# Designing a nanobody against V.NaeI

The target is V.NaeI (vsr), a type II nicking enzyme from Lentzea aerocolonigenes. The site spans helices, strands and loops, mixing lysines and arginines with aromatic and acidic residues.

Target sequence: MSDKSSRAAARARAHASGTYPAPLNAGRSRNMQANRRSGTKPEAALRSALFKLGYRYRKDFLLRLGDGVKVKPDIVFTARKVAVFIDGCFWHVCPDHGRQPTTNEWYWSPKLRRNVERDRTVNQSLTNAGWRVLRVWEHEELQDAVAAVVDTLHHLEHGFDTSAED

Starting nanobody: DVQLVESGGGLVQAGGSLRLSCAASGFTFSDYWMYWGRQAPGKGREWVSDISGSGGDTYYASSVKGRFTISRDNAKNTLYLQMNNLKPEDTALYYCAKDVYYDSSGYGDYWGQGTQVTVSS

Here is the predicted structure of the unmutated complex.
Amino acid sequence: MSDKSSRAAARARAHASGTYPAPLNAGRSRNMQANRRSGTKPEAALRSALFKLGYRYRKDFLLRLGDGVKVKPDIVFTARKVAVFIDGCFWHVCPDHGRQPTTNEWYWSPKLRRNVERDRTVNQSLTNAGWRVLRVWEHEELQDAVAAVVDTLHHLEHGFDTSAED
Amino acid sequence: DVQLVESGGGLVQAGGSLRLSCAASGFTFSDYWMYWGRQAPGKGREWVSDISGSGGDTYYASSVKGRFTISRDNAKNTLYLQMNNLKPEDTALYYCAKDVYYDSSGYGDYWGQGTQVTVSS
Repeated sequence: MSDKSSRAAARARAHASGTYPAPLNAGRSRNMQANRRSGTKPEAALRSALFKLGYRYRKDFLLRLGDGVKVKPDIVFTARKVAVFIDGCFWHVCPDHGRQPTTNEWYWSPKLRRNVERDRTVNQSLTNAGWRVLRVWEHEELQDAVAAVVDTLHHLEHGFDTSAED
Repeated sequence: DVQLVESGGGLVQAGGSLRLSCAASGFTFSDYWMYWGRQAPGKGREWVSDISGSGGDTYYASSVKGRFTISRDNAKNTLYLQMNNLKPEDTALYYCAKDVYYDSSGYGDYWGQGTQVTVSS
């Protein structure tokens, strides 16, 4: 059951009370909340492309990895134990587009650090549980993302792994 | 409803100690990073310390490192901040917060109302 409107109302009350940090700026907040230029999320595009190629996978599949680690990869190949994440450049601090905010640094700097640390913990826990992890940046071209997934699946079938460390 | 209720604040002499608690409800506590922030009267807000959902990772602001210890008891849904060797500049309203990862709606974290810590010289 989704309660998105109830959560939005609760957060608005917290913000109005002064106990909740303001968004980085109004324009940036709206962009992050609602607006994507293509109207299609990168994960939906990648899922559709893989499905059309004949691949079958789970989405929204919760993995419980022990030590309190839980994760929902964007795409899960359960039989082959491949987990695919599509990382937003801002939230995951990509090398090309990641930036430390200069407004409300007391809030944003530790938050972005926690996101990076969580990514590392998830990757390690998945690897320890025998999963192959593939992370793809949202800024990458769709055809390159598809090729990366297909290559990962192909190398697992042949037992050959040429990928570098994440 | 997410609720975060801080307690354990009070008046203490410089050099003294206090332990703050934050009782959490309305969410699966162990799934979330938690943190402490503070705000001194007439000053900006400051991040103090945070801890991962499992408790395995902790971080501290340089101003409190070595004196403060964050911890959590996931069985009791409670976050703690042990504050030792308190200084007058530690005087502030201390609040706990639930970090929200991936909630990109732009609203972010939930915060408690805070508990006052006053350190006299």

All structures and binding effects here are computed, not measured. Numbering is sequential along each chain rather than by an antibody scheme. Mutations always alter the binder, and each design is compared with the template, the best design so far.

## Design 1

Trp33 rests on target Arg114, Ala97 has no steady partner, and Gly108's backbone hydrogen-bonds to target Tyr20. Is it true that W33D+A97T+G108E leaves binding unaffected?

Prediction: No, binding drops sharply, and no reliable pose emerges. Losing the ring against Arg114 may contribute.

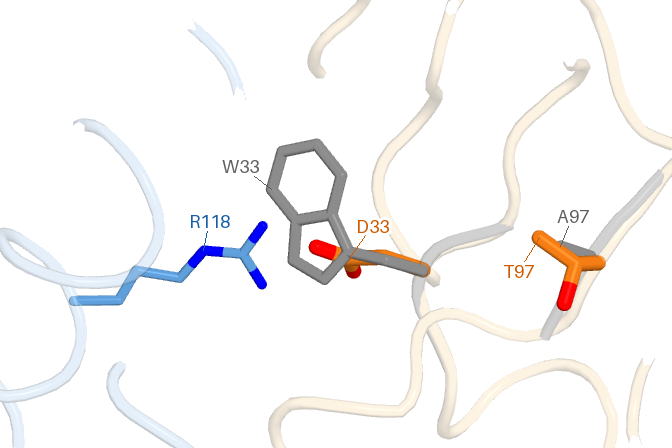
W33D+A97T near target Arg118, template overlaid on the new pose, with old side chains gray, new ones orange and target residues blue. Only one of the repeated predictions is pictured each time, with dashes for its possible hydrogen bonds; the text goes by what most predictions agree on, which may be fewer bonds.

## Design 2

Val100's backbone bonds to target Lys111, Tyr107 lies against target Tyr20, and Asp103 and Ser105 lack steady contacts. With V100W+D103E+S105N+Y107I, does binding suffer?

Prediction: Yes, probably. Trp100 reaches target Met32 and Trp91, but the binder shifts, losing packing on target Arg114 and a hydrogen bond to target Asp119, which may outweigh the gain.

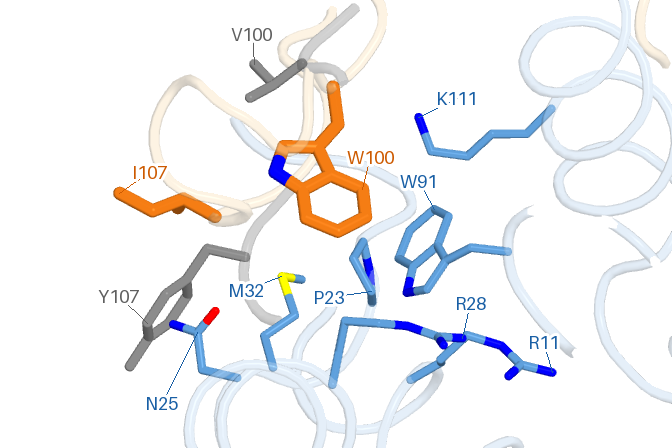
V100W+Y107I with target Pro23, Met32, Trp91 and Lys111.

## Design 3

Asp31 pairs with target Lys70, Trp33 meets target Arg114, and Gly108 bonds to target Tyr20. Tyr101 contacts target His92, Asn115, Arg118 and Asp119. How does D31E+W33Y+Y101H+G108E affect affinity?

Prediction: Affinity increases slightly, and this becomes the template. The longer Glu31 adds packing to the Lys70 salt bridge, and Tyr33 still covers Arg114. His101 keeps only Arg118, and Glu108 has no steady partner. No single mutation can be credited.

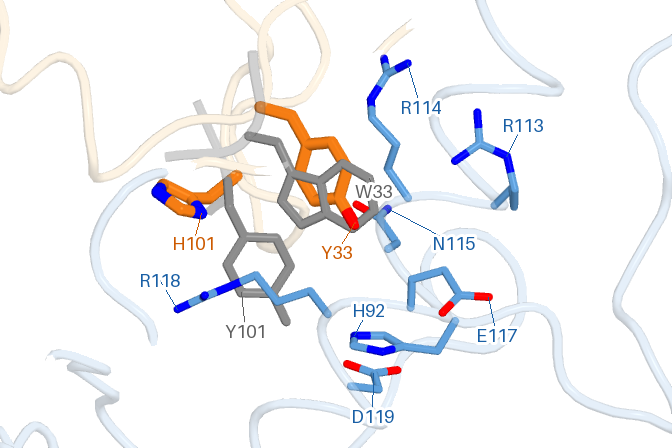
Y101H+W33Y with target His92, Arg114 and Arg118.

## Design 4

Tyr33 covers target Arg114, Tyr102 meets target His92 and Asn115, and Ser104 grazes target Arg36. Is it true that Y33D+Y102E+S104D leaves binding unaffected?

Prediction: No, binding drops steeply, without a dependable pose. Asp33 again accompanies a collapse, suggesting that negative charge cannot replace aromatic packing, even beside arginine.

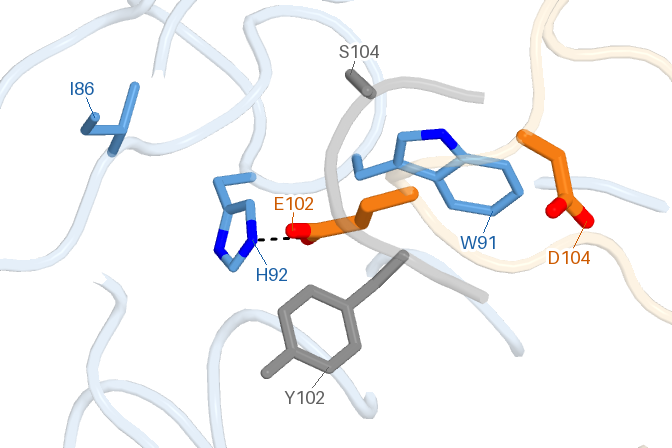
Y102E+S104D near target Ile86, Trp91 and His92, template overlaid.

## Design 5

Neither Asp57 nor Ala97 steadily touches the target. With D57S+A97V, does binding suffer?

Prediction: No, it holds steady, and the template stays. Ser57 hydrogen-bonds to target Glu117, but such a bond may merely replace one with water.

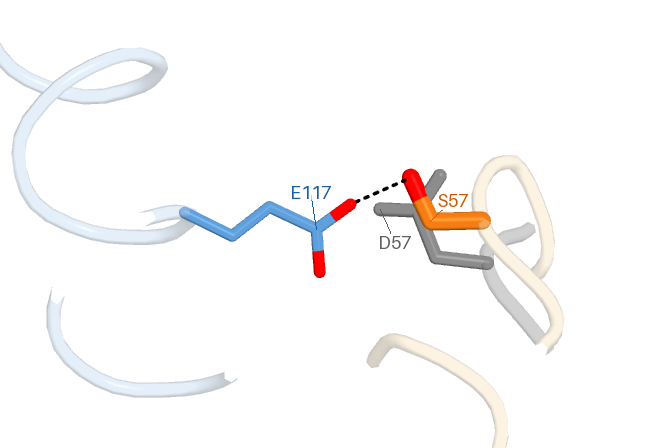
D57S with target Glu117.

## Design 6

Asp57 has no steady partner, and His101 leans on target Arg118. How does D57S+H101F affect affinity?

Prediction: There is no discernible effect. Ser57 is unengaged this time, and Phe101 keeps the Arg118 contact, which either ring can apparently supply.

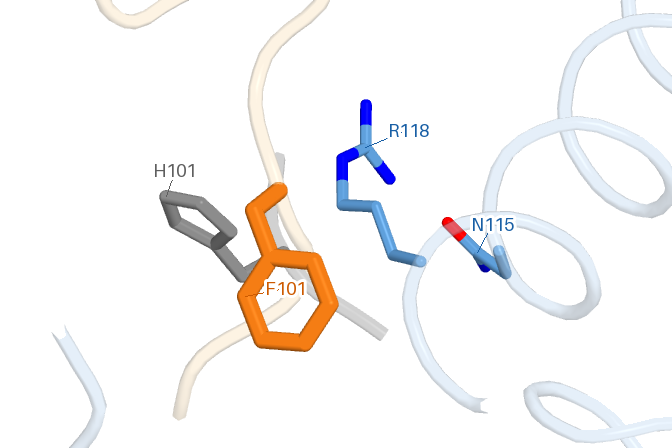
H101F with target Asn115 and Arg118.

## Design 7

In CDR3, Asp99 forms salt bridges with target Lys111 and Arg114, while Glu108 is unengaged. Is it true that D99G+E108D leaves binding unaffected?

Prediction: No, binding falls heavily, and the binder cannot be placed reliably. The likely cause is that glycine removes the carboxylate joining two positive side chains.

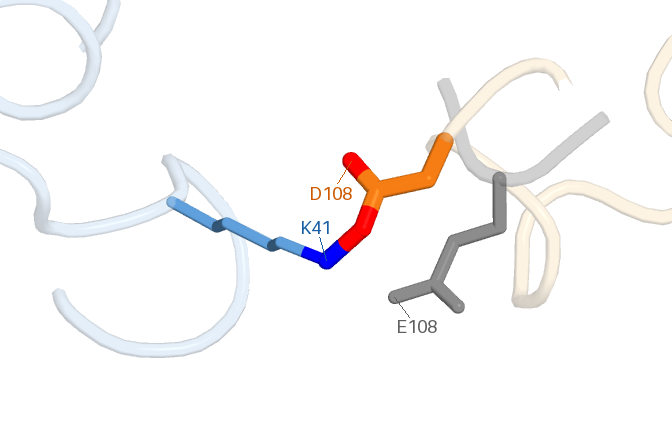
E108D near target Lys41, template overlaid.

## Design 8

Asp57 and Ala97 still lack steady contacts. With D57R+A97V, does binding suffer?

Prediction: No, it stays level. Arg57 forms a salt bridge with target Glu117, but binder Asp50 loses packing on target Arg114, so the changes may cancel.

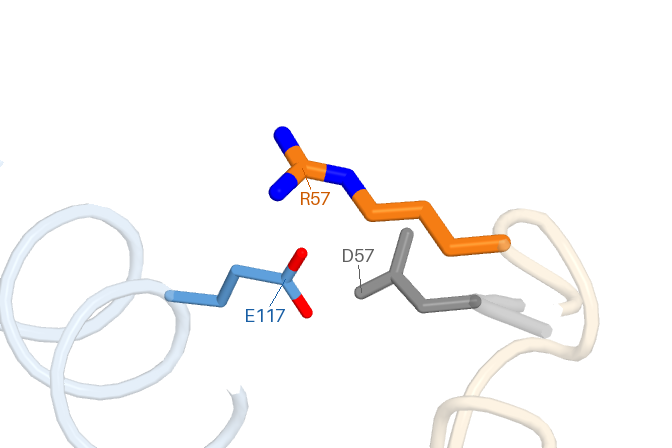
D57R with target Glu117.

## Design 9

Val100's backbone bonds to target Lys111, His101 meets target Arg118, and Tyr102 meets target His92 and Asn115. Asp57 and Ala97 are unengaged. How does D57S+A97V+V100T+H101Y+Y102W affect affinity?

Prediction: Affinity increases slightly, giving a new template. Thr100 and Tyr101 preserve their predecessors' contacts, while Trp102 settles against target Trp91 in a shifted pose. The contacts do not single out a cause.

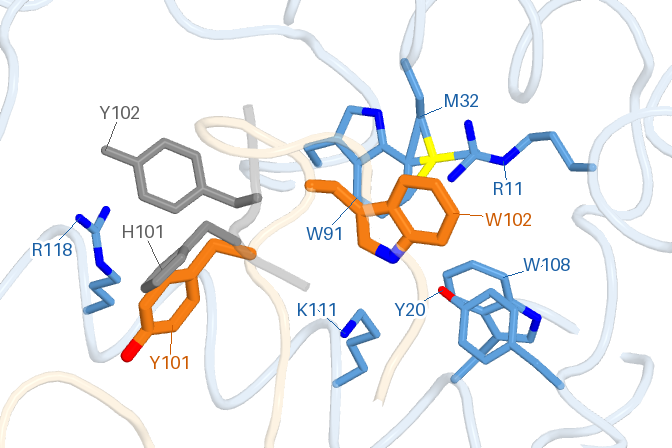
Y102W+H101Y with target Trp91, Lys111 and Arg118.

## Design 10

Trp102 rests on target Trp91, and Glu108 now touches target Tyr20. Is it true that W102Y+E108D leaves binding unaffected?

Prediction: Yes, essentially. Tyr102 moves to target Lys70, Val71 and Arg118, and Asp108 pairs with target Arg30. Tolerance of E108D here points to D99G as the problem in design 7.

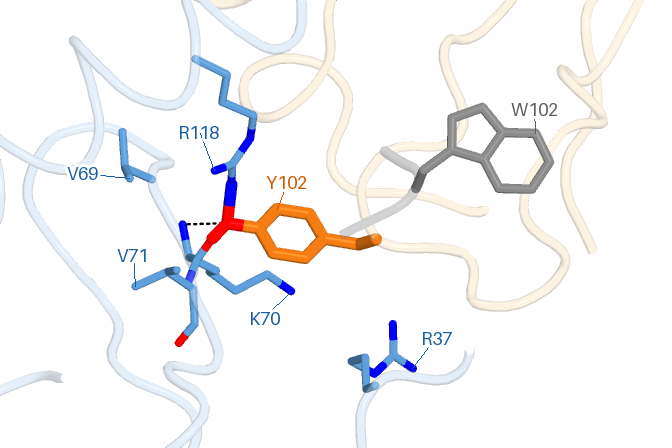
W102Y with target Lys70, Val71 and Arg118, template overlaid.

## Design 11

Trp102 contacts target Trp91, whereas Tyr110 has no steady partner. With W102Y+Y110S, does binding suffer?

Prediction: No, it holds steady. Neither new residue makes a lasting contact, suggesting that the packing between tryptophans is dispensable.

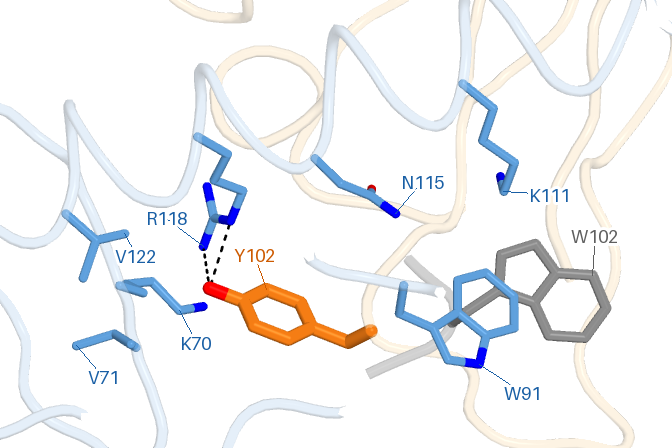
W102Y with target Trp91, Asn115 and Arg118.

## Design 12

Ser54 in CDR2 and Tyr110 are unengaged, and Trp102 meets target Trp91. How does S54Y+W102Y+Y110S affect affinity?

Prediction: Affinity hardly changes. Tyr102 lies against target Trp91 and His92. Tyr54 only brushes target Asp67 and Gly68, probably too lightly to matter.

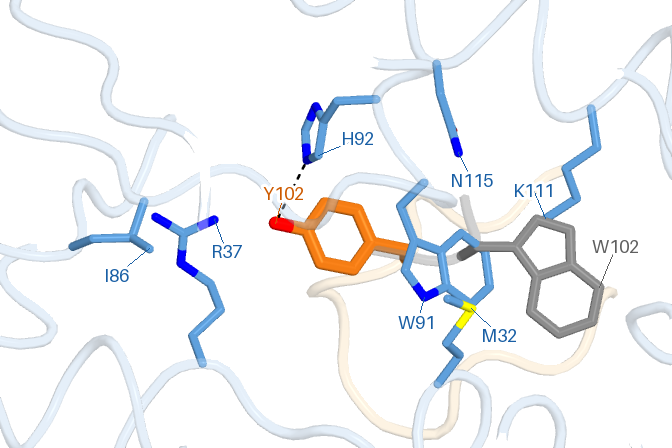
W102Y with target Trp91, His92 and Asn115.

## Design 13

Again, Ser54 lacks a partner and Trp102 touches target Trp91. Is it true that S54R+W102Y leaves binding unaffected?

Prediction: Yes, it is about the same. Arg54 hydrogen-bonds to the backbone of target Asp67, and Tyr102 meets target His92, without evident net benefit.

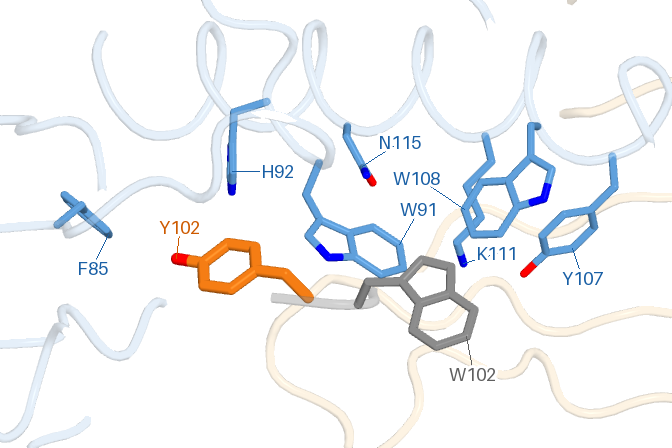
W102Y with target Phe85, Trp91 and His92.

## Design 14

Gly53 in CDR2 makes no steady contact, and Trp102 sits against target Trp91. With G53Y+W102R, does binding suffer?

Prediction: No, binding actually improves, and this becomes the template. Tyr53 fits against target Gly68, Val69 and Arg118. Arg102 forms salt bridges with target Asp74 and Asp87 and touches target Phe85 and His92, despite the nearby positive target Arg135. Both added packing and charge pairing may help.

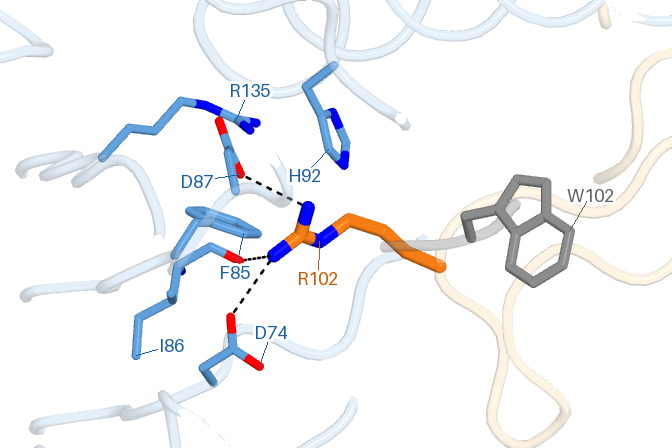
W102R with target Asp74, Asp87, His92 and Arg135, template overlaid.

## Design 15

Arg102 bridges target Asp74 and Asp87, Ser104 is unengaged, and binder Tyr107 contacts target Trp91, His92, Lys111 and Asn115. How does R102Y+S104R+Y107T affect affinity?

Prediction: No effect is discernible. Tyr102 moves to target Trp91, and Thr107 skims target Pro23. Arg104 pairs with target Glu43 and Asp74, perhaps standing in for Arg102.

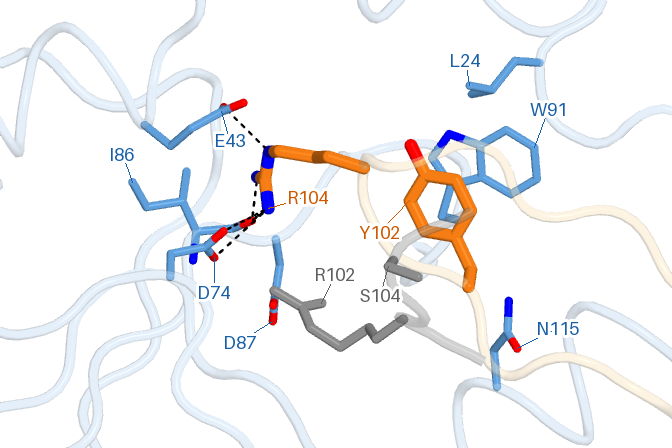
R102Y+S104R with target Glu43, Asp74 and Trp91.

## Design 16

Arg102 pairs with target Asp74 and Asp87, while Tyr110 lacks a steady contact. Is it true that R102H+Y110V leaves binding unaffected?

Prediction: No, binding drops. The shorter, mostly neutral His102 keeps only target Phe85, and binder Tyr33 releases target Glu117. In this pose, the lost salt bridges seem to go uncompensated.

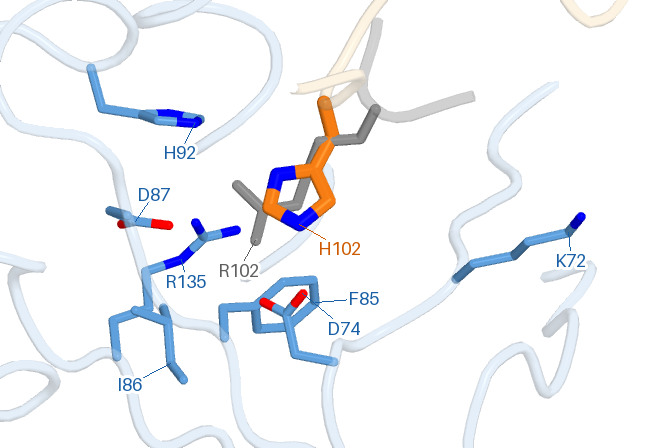
R102H with target Asp74, Phe85 and Asp87.

## Design 17

Asp99 bridges target Lys111, Arg114 and Arg118. Asp109 pairs with target Lys111 and hydrogen-bonds to target Tyr107. With D99E+D109W, does binding suffer?

Prediction: Yes, severely, and no trustworthy pose remains. Lengthening one acid and replacing the other with a bulky ring plausibly disrupts the charge network, though their effects cannot be separated.

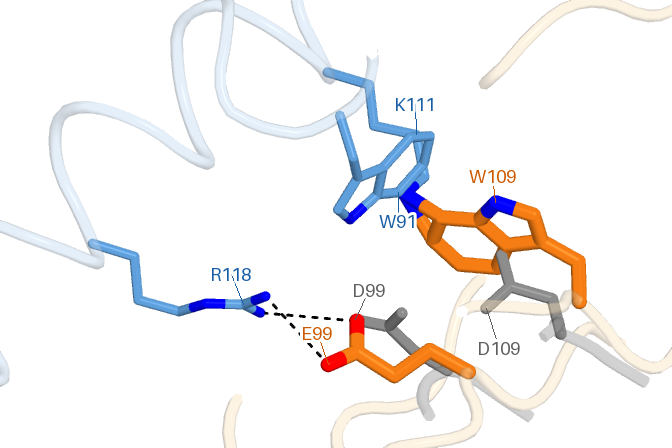
D109W+D99E near target Trp91, Lys111 and Arg118, template overlaid.

## Design 18

Arg102 holds target Asp74 and Asp87, and binder Tyr107 lies against target Trp91, His92 and Asn115. How does R102H+Y107E affect affinity?

Prediction: Affinity increases, and both mutations are kept. In a shifted pose, Glu107 pairs with target Lys70, while His102 hydrogen-bonds to target Trp91 and, through its backbone, to target His92 and Asn115. Comparison with design 16 suggests that histidine suits this position once the binder's Tyr107 vacates that patch.

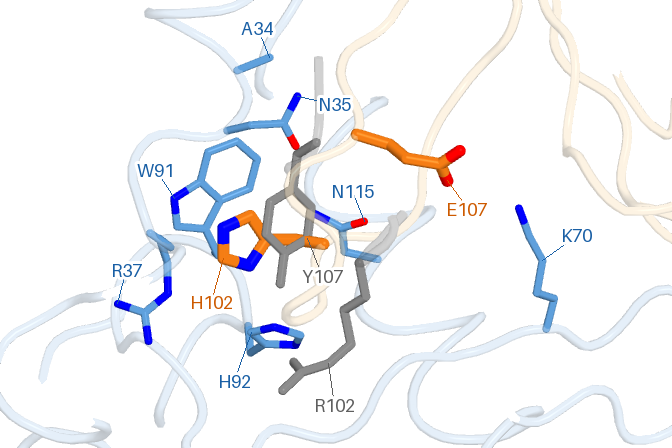
R102H+Y107E with target Lys70, Trp91, His92 and Asn115, template overlaid.

## What the predictions favor

Design 18 is the best overall, with predicted binding far better than at the start. It carries D31E+W33Y+G53Y+D57S+A97V+V100T+Y102H+Y107E+G108E.

Final sequence: DVQLVESGGGLVQAGGSLRLSCAASGFTFSEYYMYWGRQAPGKGREWVSDISYSGGSTYYASSVKGRFTISRDNAKNTLYLQMNNLKPEDTALYYCVKDTYHDSSGEEDYWGQGTQVTVSS

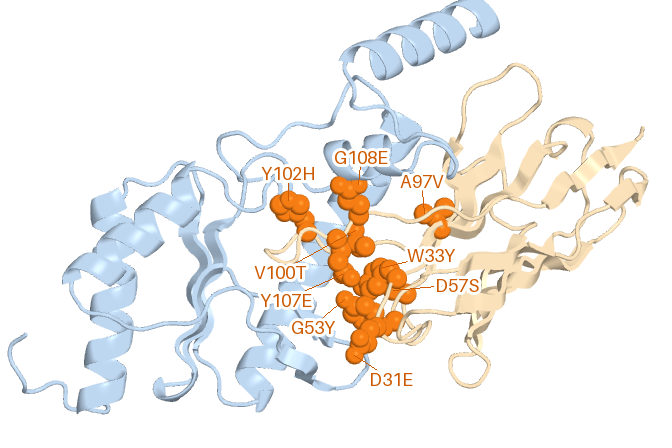
The final complex, target pale blue and binder pale orange, with side chains that differ from the start as orange spheres.

The predictions favor acids and aromatic rings around the target's basic helix. Binder Asp50, Asp99 and Asp109 together engage target Lys111, Arg113, Arg114 and Arg118, while tyrosines at binder positions 33, 35, 53, 59 and 101 lie against the arginines. Framework Arg45, Trp47 and Trp111 cover target Trp106 and Pro110.

Beyond that helix, they favor glutamates at binder positions 31 and 107, facing target Arg64 and Lys70. Position 102 depends on its neighbors: arginine reaches the target's aspartates, whereas histidine, alongside Glu107, fits target Trp91 and His92.

Extra polar contacts from positions 54 and 57 bring little predicted benefit. The predictions argue against combinations that trade the ring at 33 for aspartate, disturb Asp99 or Asp109, or remove Arg102's salt bridges without compensating contacts.